Interviewer: This site mixes greasy helical surface with exposed acidic and basic groups. How does a binder cover the first without leaving the others buried and unpaired? The target is a bacterial carrier domain-containing protein: MTDAEILTLMQSSLDEVAPGWSKDVKELAPSVKFRDMNVDSVQIMEMVGIIEEQVDVQFADEDLATISKVGDMLALIKKVTA

The starting binder is a nanobody, numbered sequentially rather than by an antibody scheme: QVKLEESGGGSVQTGGSLRLTCAASGRISSRLIVGWFRQAPGKEREFVSGIWLSSGRTGYADSVKGRFTISRDNAKNTVDLQMNSLKPEDTAIYYCAARYVLFEDNREEDFVYWGQGTQVTVSS

Folding the sequences together gives this model.
């Protein structure tokens, strides 16, 4: 998947699980940290679940533990869908 | 939704042992980290220990390493904290808490489920 396709998937997933996510963030850019968004870890894990279903994978817990910013999630999705 | 209930707190003398149990009920995800925080009188709440439910990976605060052991029983949905060689400094309210496996550190702000707390008192 391309970077743009992945970011669109992440955005649509966030729109579903965390409708207010964009309150303080203008766009879903790789440099944006999840802790700086209007989301909690439950909503982030719900987003992860939607993504896993859409791309038919299950991310390893050790990989999820290293996620802090949008770019980290983007890289993980690219790695498992390559 | 996850509900956490602590048990096993009480009073012991210095050098004694206690075993705390955290019982989890509701939608228990294997992607939870379950652990313990404690708050001594007049102090901020601090991380004590945590365990990854899926892998059994553990973490400990430096102040308890070698004295406390965390373990899990996924069949019973319980997490235990075995506390040995207890000191008066271990006196606190101990809280069971849970977070998802996302960030590498164990910041209090990332824990989304909390128990009511159980008192541990260690006398001289």
């Amino acid at each position: 998947m391309t970077d743009a396709e992945i970011l669109t998937l992440m955005q649509s997933s966030l729109d579903e699980v965390a409708p207010g996510w964009s309150k303080d963030v203008k766009e879903l850019a790789p440099s944006v940290k999840f802790r700086d968004m209007n989301v909690d870890s439950v909503q982030i894990m719900e987003m992860v679940g939607i993504i896993e279903e859409q791309v038919d994978v299950q991310f390893a817990d050790e990989d999820l533990a290293t996620i802090s910013k949008v770019g980290d999630m983007l890289a993980l999705i690219k790695k498992v869908t390559a | 939704q996850v509900k956490l209930e602590e048990s096993g707190g009480g009073s012991v003398q210095t050098g004694g042992s206690l075993r705390l149990t955290c019982a989890a009920s509701g939608r228990i995800s294997s992607r939870l980290i379950v652990g313990w925080f404690r708050q001594a009188p007049g102090k901020e709440r601090e991380f004590v220990s945590g365990i990854w439910l899926s892998s059994g990976r553990t973490g400990y605060a430096d102040s308890v390493k070698g004295r406390f052991t965390i373990s899990r029983d996924n069949a019973k949905n319980t997490v235990d904290l075995q506390m040995n060689s207890l000191k008066p400094e271990d006196t606190a309210i101990y809280y069971c808490a849970a977070r998802y496996v996302l960030f590498e550190d164990n910041r209090e702000e990332d824990f989304v489920y909390w128990g009511q707390g159980t008192q541990v008192t260690v006398s001289s």

Designer: All structures and binding effects here are computed, not measured. Initially, the binder's CDR3 loop lays Tyr100 and Leu102 against target Met45, while its Asp105 and Asp110 pair with target Arg35. In CDR1, Arg31 pairs with target Glu52 and Asp61.

Interviewer: Does the I28V+S29D+F103Y+V112T mutant retain less affinity than the start?

Designer: No, it is predicted to hold more, and becomes the running best. In CDR3, Tyr103 trades packing on target Phe34 for Ile67 and gains backbone hydrogen bonds with Ala65 and Ile67. Binder positions 28 and 29 make no steady contact, and Thr112 still meets target Val42. Better backbone pairing may explain the gain, but no replacement is isolated.

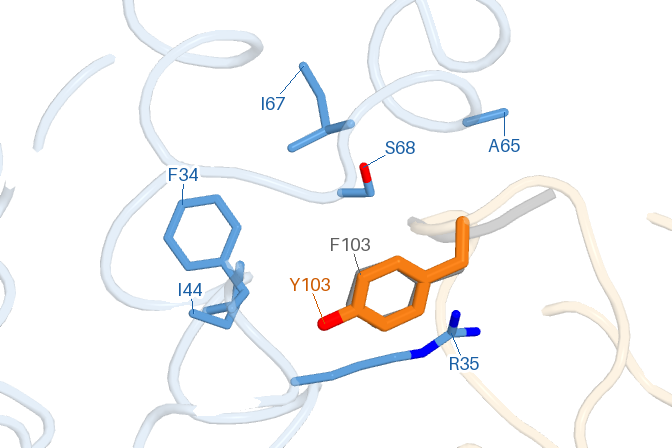
F103Y is shown near target Phe34, Ala65 and Ile67, with the old side chain gray, the new one orange and target residues blue. Each close-up shows one of several predicted models, with close polar atoms joined by dashes; a bond that most other predictions lack is treated as absent in the text.

Interviewer: Does Y103F+R107M+D110G+T112I make this a better binder?

Designer: No, a far worse one by prediction. Phe103 loses the backbone bonds, Met107 and Gly110 let go of target Arg35, and Ile112 only grazes the surface. Losing the Asp110 salt bridge probably outweighs any relief from removing Arg107's like charge.

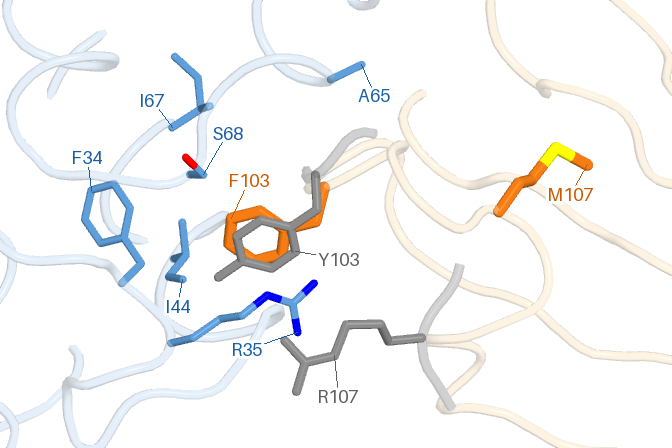
Y103F and R107M are shown with target Phe34, Arg35 and Ile67.

Interviewer: Assume S30G+Y103T+T112M is introduced. Is binding predicted to drop?

Designer: Yes, steeply. No reliable pose emerges, so the new contacts are unknown. Threonine may be too small to replace the Tyr103 ring against target Arg35, Ile67 and Ser68.

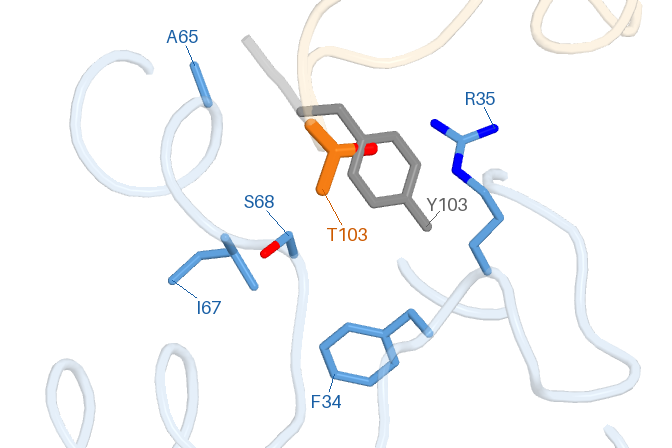
Y103T is shown beside target Arg35, Ile67 and Ser68.

Interviewer: Does Y100R+D105N retain less affinity than the running best?

Designer: Yes, far less is predicted, and the binder's placement is uncertain. Tyr100 ordinarily covers target Ser41, Val42 and Met45, a largely nonpolar patch that probably disfavors arginine. Asn105 also lacks the charge to pair with target Arg35.

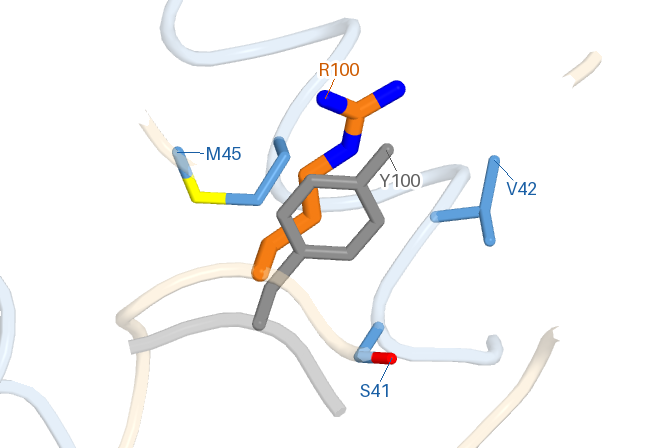
Y100R is shown with target Ser41, Val42 and Met45.

Interviewer: Does Y103F+E104Y improve the binder?

Designer: No, it is modelled as worse. Tyr104 keeps its backbone bond to target Ala65 but leaves Thr66. Phe103 adds packing on target Phe34 yet loses its backbone bonds, which the added packing may not repay.

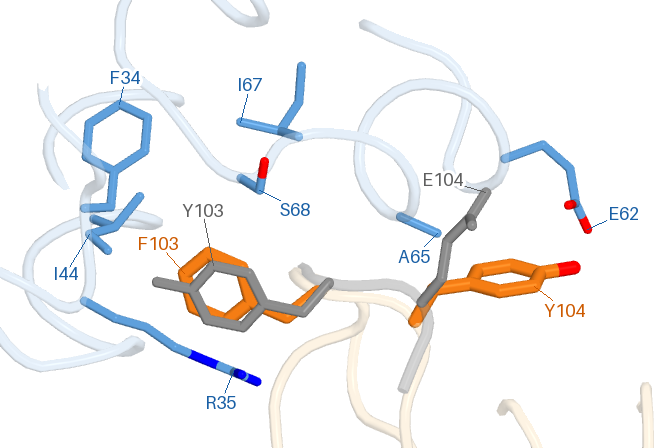
Y103F and E104Y are shown near target Phe34, Ala65 and Ile67.

Interviewer: With V101A+Y113F, is binding predicted to drop?

Designer: Yes, it is. In CDR3, Ala101 gains a backbone bond with target Ala65 but no longer reaches Leu64, while Phe113 stays on target Val42. Lost nonpolar bulk at 101 is a plausible cause, though Tyr113's hydroxyl could matter too.

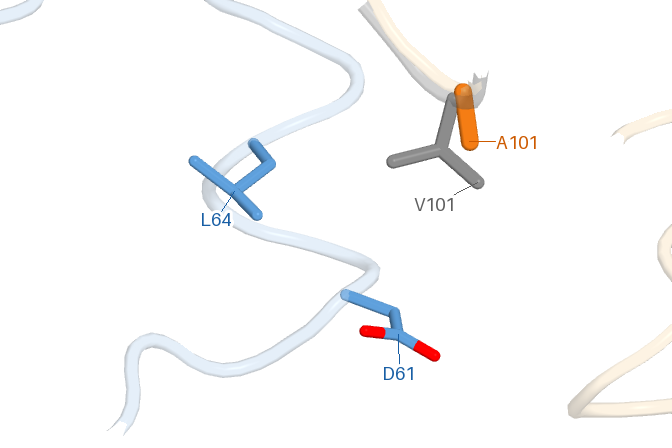
V101A is shown beside target Asp61 and Leu64.

Interviewer: Does the Y103L+T112D mutant hold less affinity?

Designer: Yes, much less is expected, with no dependable pose. Leucine lacks Tyr103's flat ring, and aspartate brings a charge to where Thr112 touches the target's nonpolar Val42. Either could hurt.

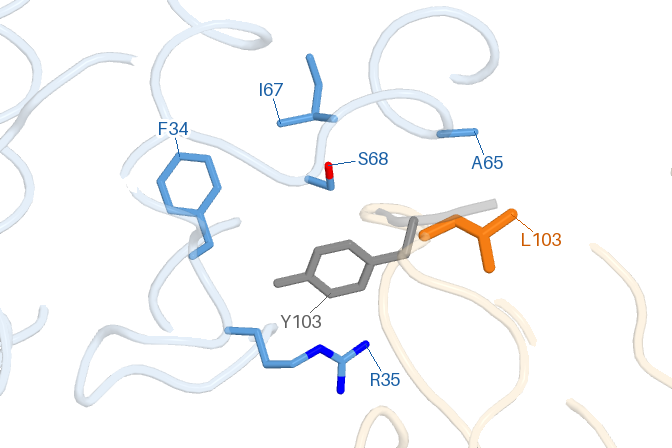
Y103L is shown with target Arg35, Ile67 and Ser68.

Interviewer: Does S30T+L102V+Y103E+D105I make a better binder?

Designer: No, a far worse one in the predictions, which cannot place it confidently. It shortens Leu102, swaps the Tyr103 ring for an acid and removes a charged partner of target Arg35. These effects cannot be separated.

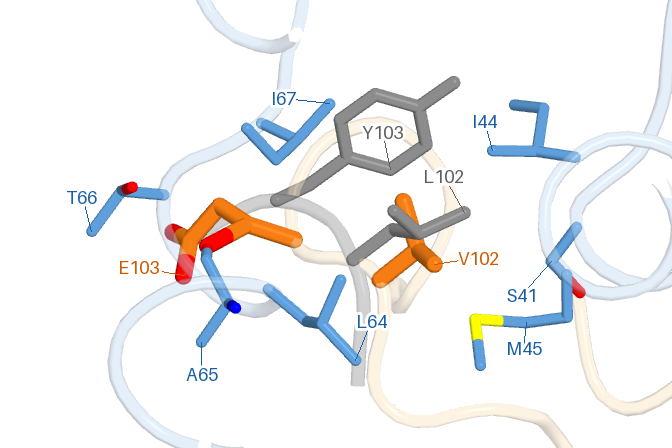
Y103E and L102V are shown near target Ile44, Met45 and Ile67.

Interviewer: Suppose S30D+L102V+D110S+Y113F goes in. Is binding expected to fall?

Designer: Yes, a large fall is predicted. Val102 keeps target Ile44 and Met45 but loses Ser41 and Ile67. Ser110 gives up the salt bridge to target Arg35, and Tyr103 loses its hold on target Arg35 and Ala65. Poorer filling and lost charge pairing probably both contribute.

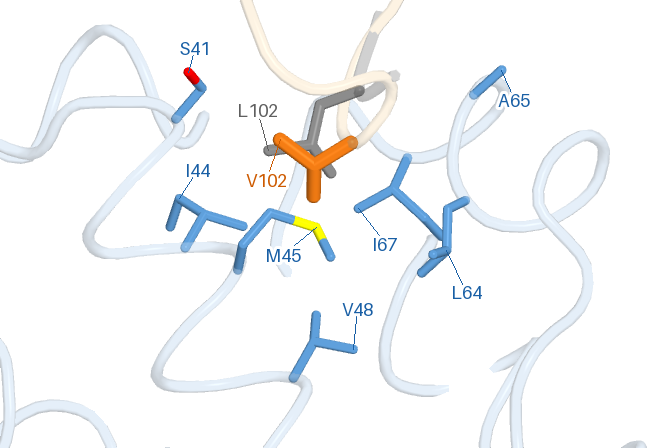
L102V is shown among target Ser41, Ile44, Met45 and Ile67.

Interviewer: Does V101I+Y103F+E104D retain less affinity than the running best?

Designer: Yes, its computed affinity is lower. Ile101 adds contact with target Asp61, and here Phe103 keeps the backbone bonds, so they do not require tyrosine. However, the shorter Asp104 loses its bond to target Ala65 and its packing on Thr66, and binder Leu102 leaves target Ile67. Those losses may explain the decline.

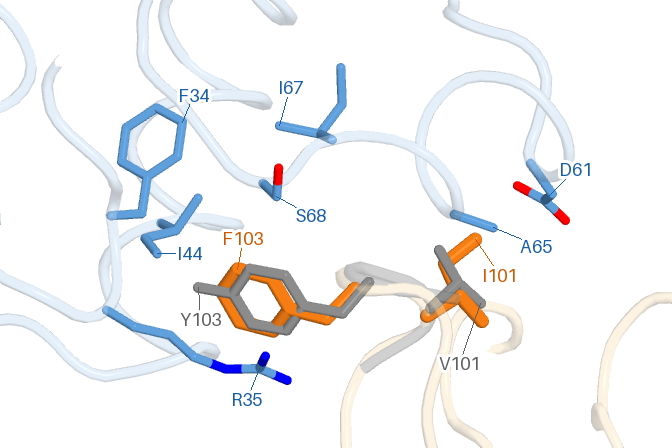
Y103F and V101I are shown with target Phe34, Asp61 and Ile67.

Interviewer: Is the binder better with Y100P+D110N?

Designer: No, it is predicted to be far worse. Pro100 touches the same target residues as tyrosine, but its rigid backbone may distort the loop, and Tyr103 does lose its bond to target Ile67. Asn110 offers target Arg35 a hydrogen bond in place of a salt bridge.

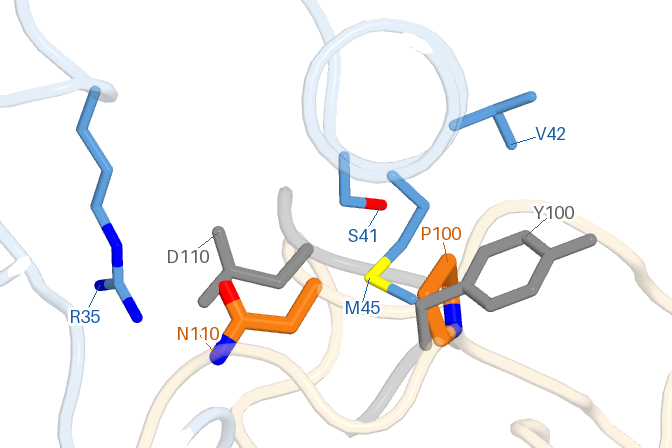
Y100P and D110N are shown near target Arg35, Ser41, Val42 and Met45.

Interviewer: Assume R31G+W52E. Does predicted binding drop?

Designer: Yes, sharply, and no trustworthy pose remains. Glycine removes Arg31's means of pairing with target Glu52 and Asp61. In the binder's CDR2, an acid replaces the Trp52 ring beside that same Asp61, which may cause repulsion.

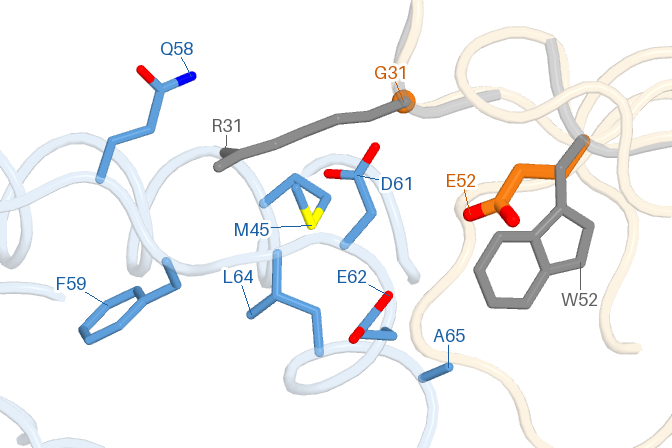
R31G and W52E are laid onto the earlier design's pose, near target Phe59, Asp61 and Ala65.

Interviewer: Does the L102S+E104I+R107Y mutant keep less affinity?

Designer: Yes, far less by prediction, with its position unresolved. Small, polar serine seems a poor substitute for Leu102 against target Ile44, Met45 and Ile67, though the other replacements may share the blame.

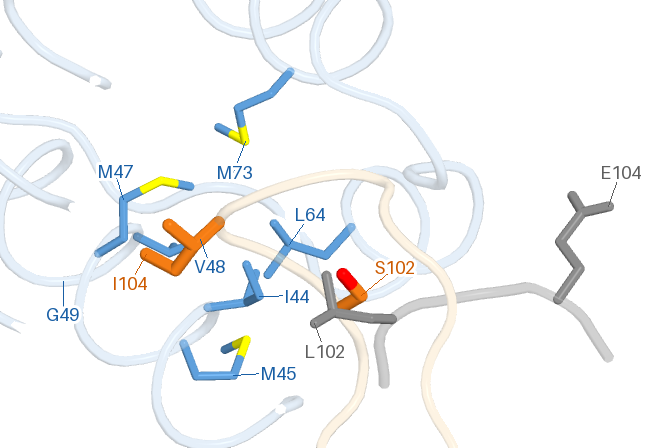
E104I and L102S are laid onto the earlier design's pose, with target Ile44, Met45 and Leu64.

Interviewer: Does V101K+L102I give a better binder?

Designer: No, the modelled binder is much worse. Lys101 gains a salt bridge with target Asp61 but leaves Leu64. Ile102 loses target Ser41 and Met45, and binder Tyr103 loses its backbone bonds. Branching near the backbone at 102 may fit poorly, and the new charge pairing apparently cannot compensate.

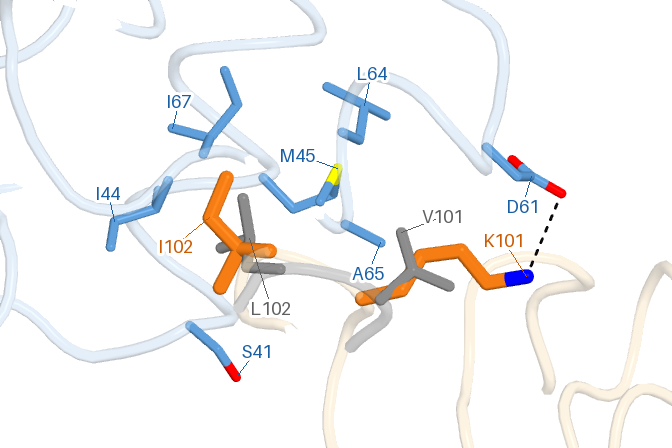
L102I and V101K are shown with target Ile44, Met45, Asp61 and Leu64.

Interviewer: If W52F+V101I+L102F is introduced, is binding predicted to drop?

Designer: No, it is predicted to rise, making this the running best. Phe102 keeps leucine's contacts and also reaches target Val48 and Leu64, while Ile101 touches target Asp61 as well as Leu64. Binder Phe52 only brushes target Ala65, and Glu104 loses its backbone bond there. Fuller nonpolar packing plausibly outweighs those losses, though the credit belongs to the set.

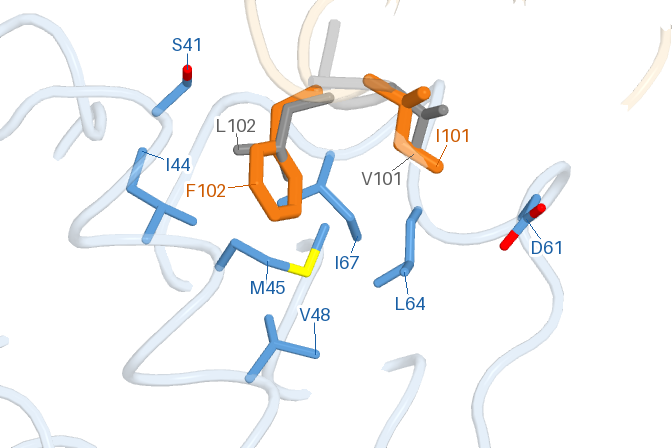
L102F and V101I are shown among target Ile44, Val48, Asp61 and Leu64.

Interviewer: Does L32F+Y100F retain less affinity than this new running best?

Designer: No, it is predicted to hold more, and both replacements stay. In CDR1, Leu32 has no steady contact, whereas Phe32 rests on target Ser41 and Met45. Phe100 shifts from target Val42 to Ile44 and Val48, perhaps because a ring without a hydroxyl is easier to bury. The gain comes even though binder Arg31 loses its salt bridge to target Asp61 and its hydrogen bond to Phe59.

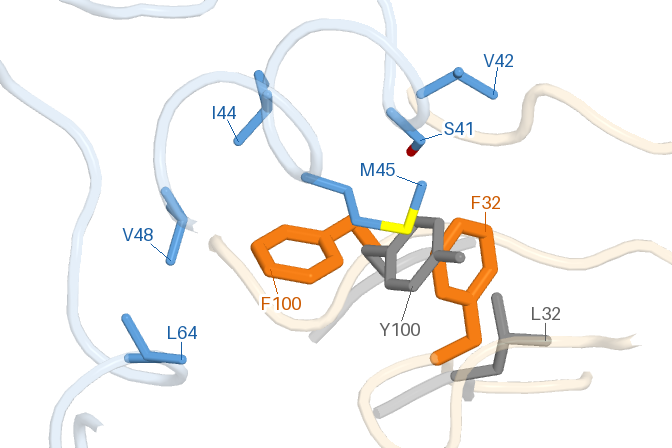
Y100F and L32F are shown near target Ser41, Ile44, Met45 and Val48.

Interviewer: Which design is best overall?

Designer: That mutant, which carries I28V+S29D+L32F+W52F+Y100F+V101I+L102F+F103Y+V112T. It is predicted to bind far better than the start, with a confidently modelled interface. Its sequence is: QVKLEESGGGSVQTGGSLRLTCAASGRVDSRFIVGWFRQAPGKEREFVSGIFLSSGRTGYADSVKGRFTISRDNAKNTVDLQMNSLKPEDTAIYYCAARFIFYEDNREEDFTYWGQGTQVTVSS

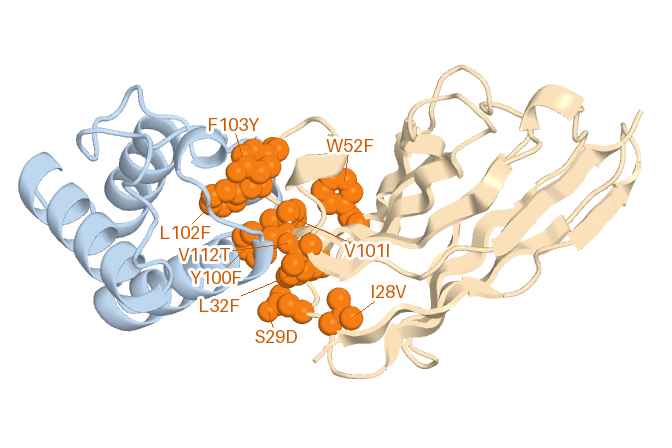
The final complex shows the target in pale blue, the binder in pale orange and side chains that differ from the start as orange spheres.

Interviewer: So what does this target want from a binder?

Designer: The predictions favor a nonpolar core, with phenylalanine at binder positions 32, 100 and 102 and isoleucine at 101, together covering target Ile44, Met45, Val48 and Leu64. Beside it they favor Tyr103, its backbone paired with target Ile67, and Glu104 against target Thr66. Around the core, the favored design keeps Asp105 and Asp110 for target Arg35, and Arg31 for target Glu52.

Because the replacements come in groups, each preference is an inference. With that caution, the predictions argue against small or beta-branched residues at 102, nonaromatic ones at 103, arginine or proline at 100, alanine or lysine at 101, and removing the acids that face target Arg35.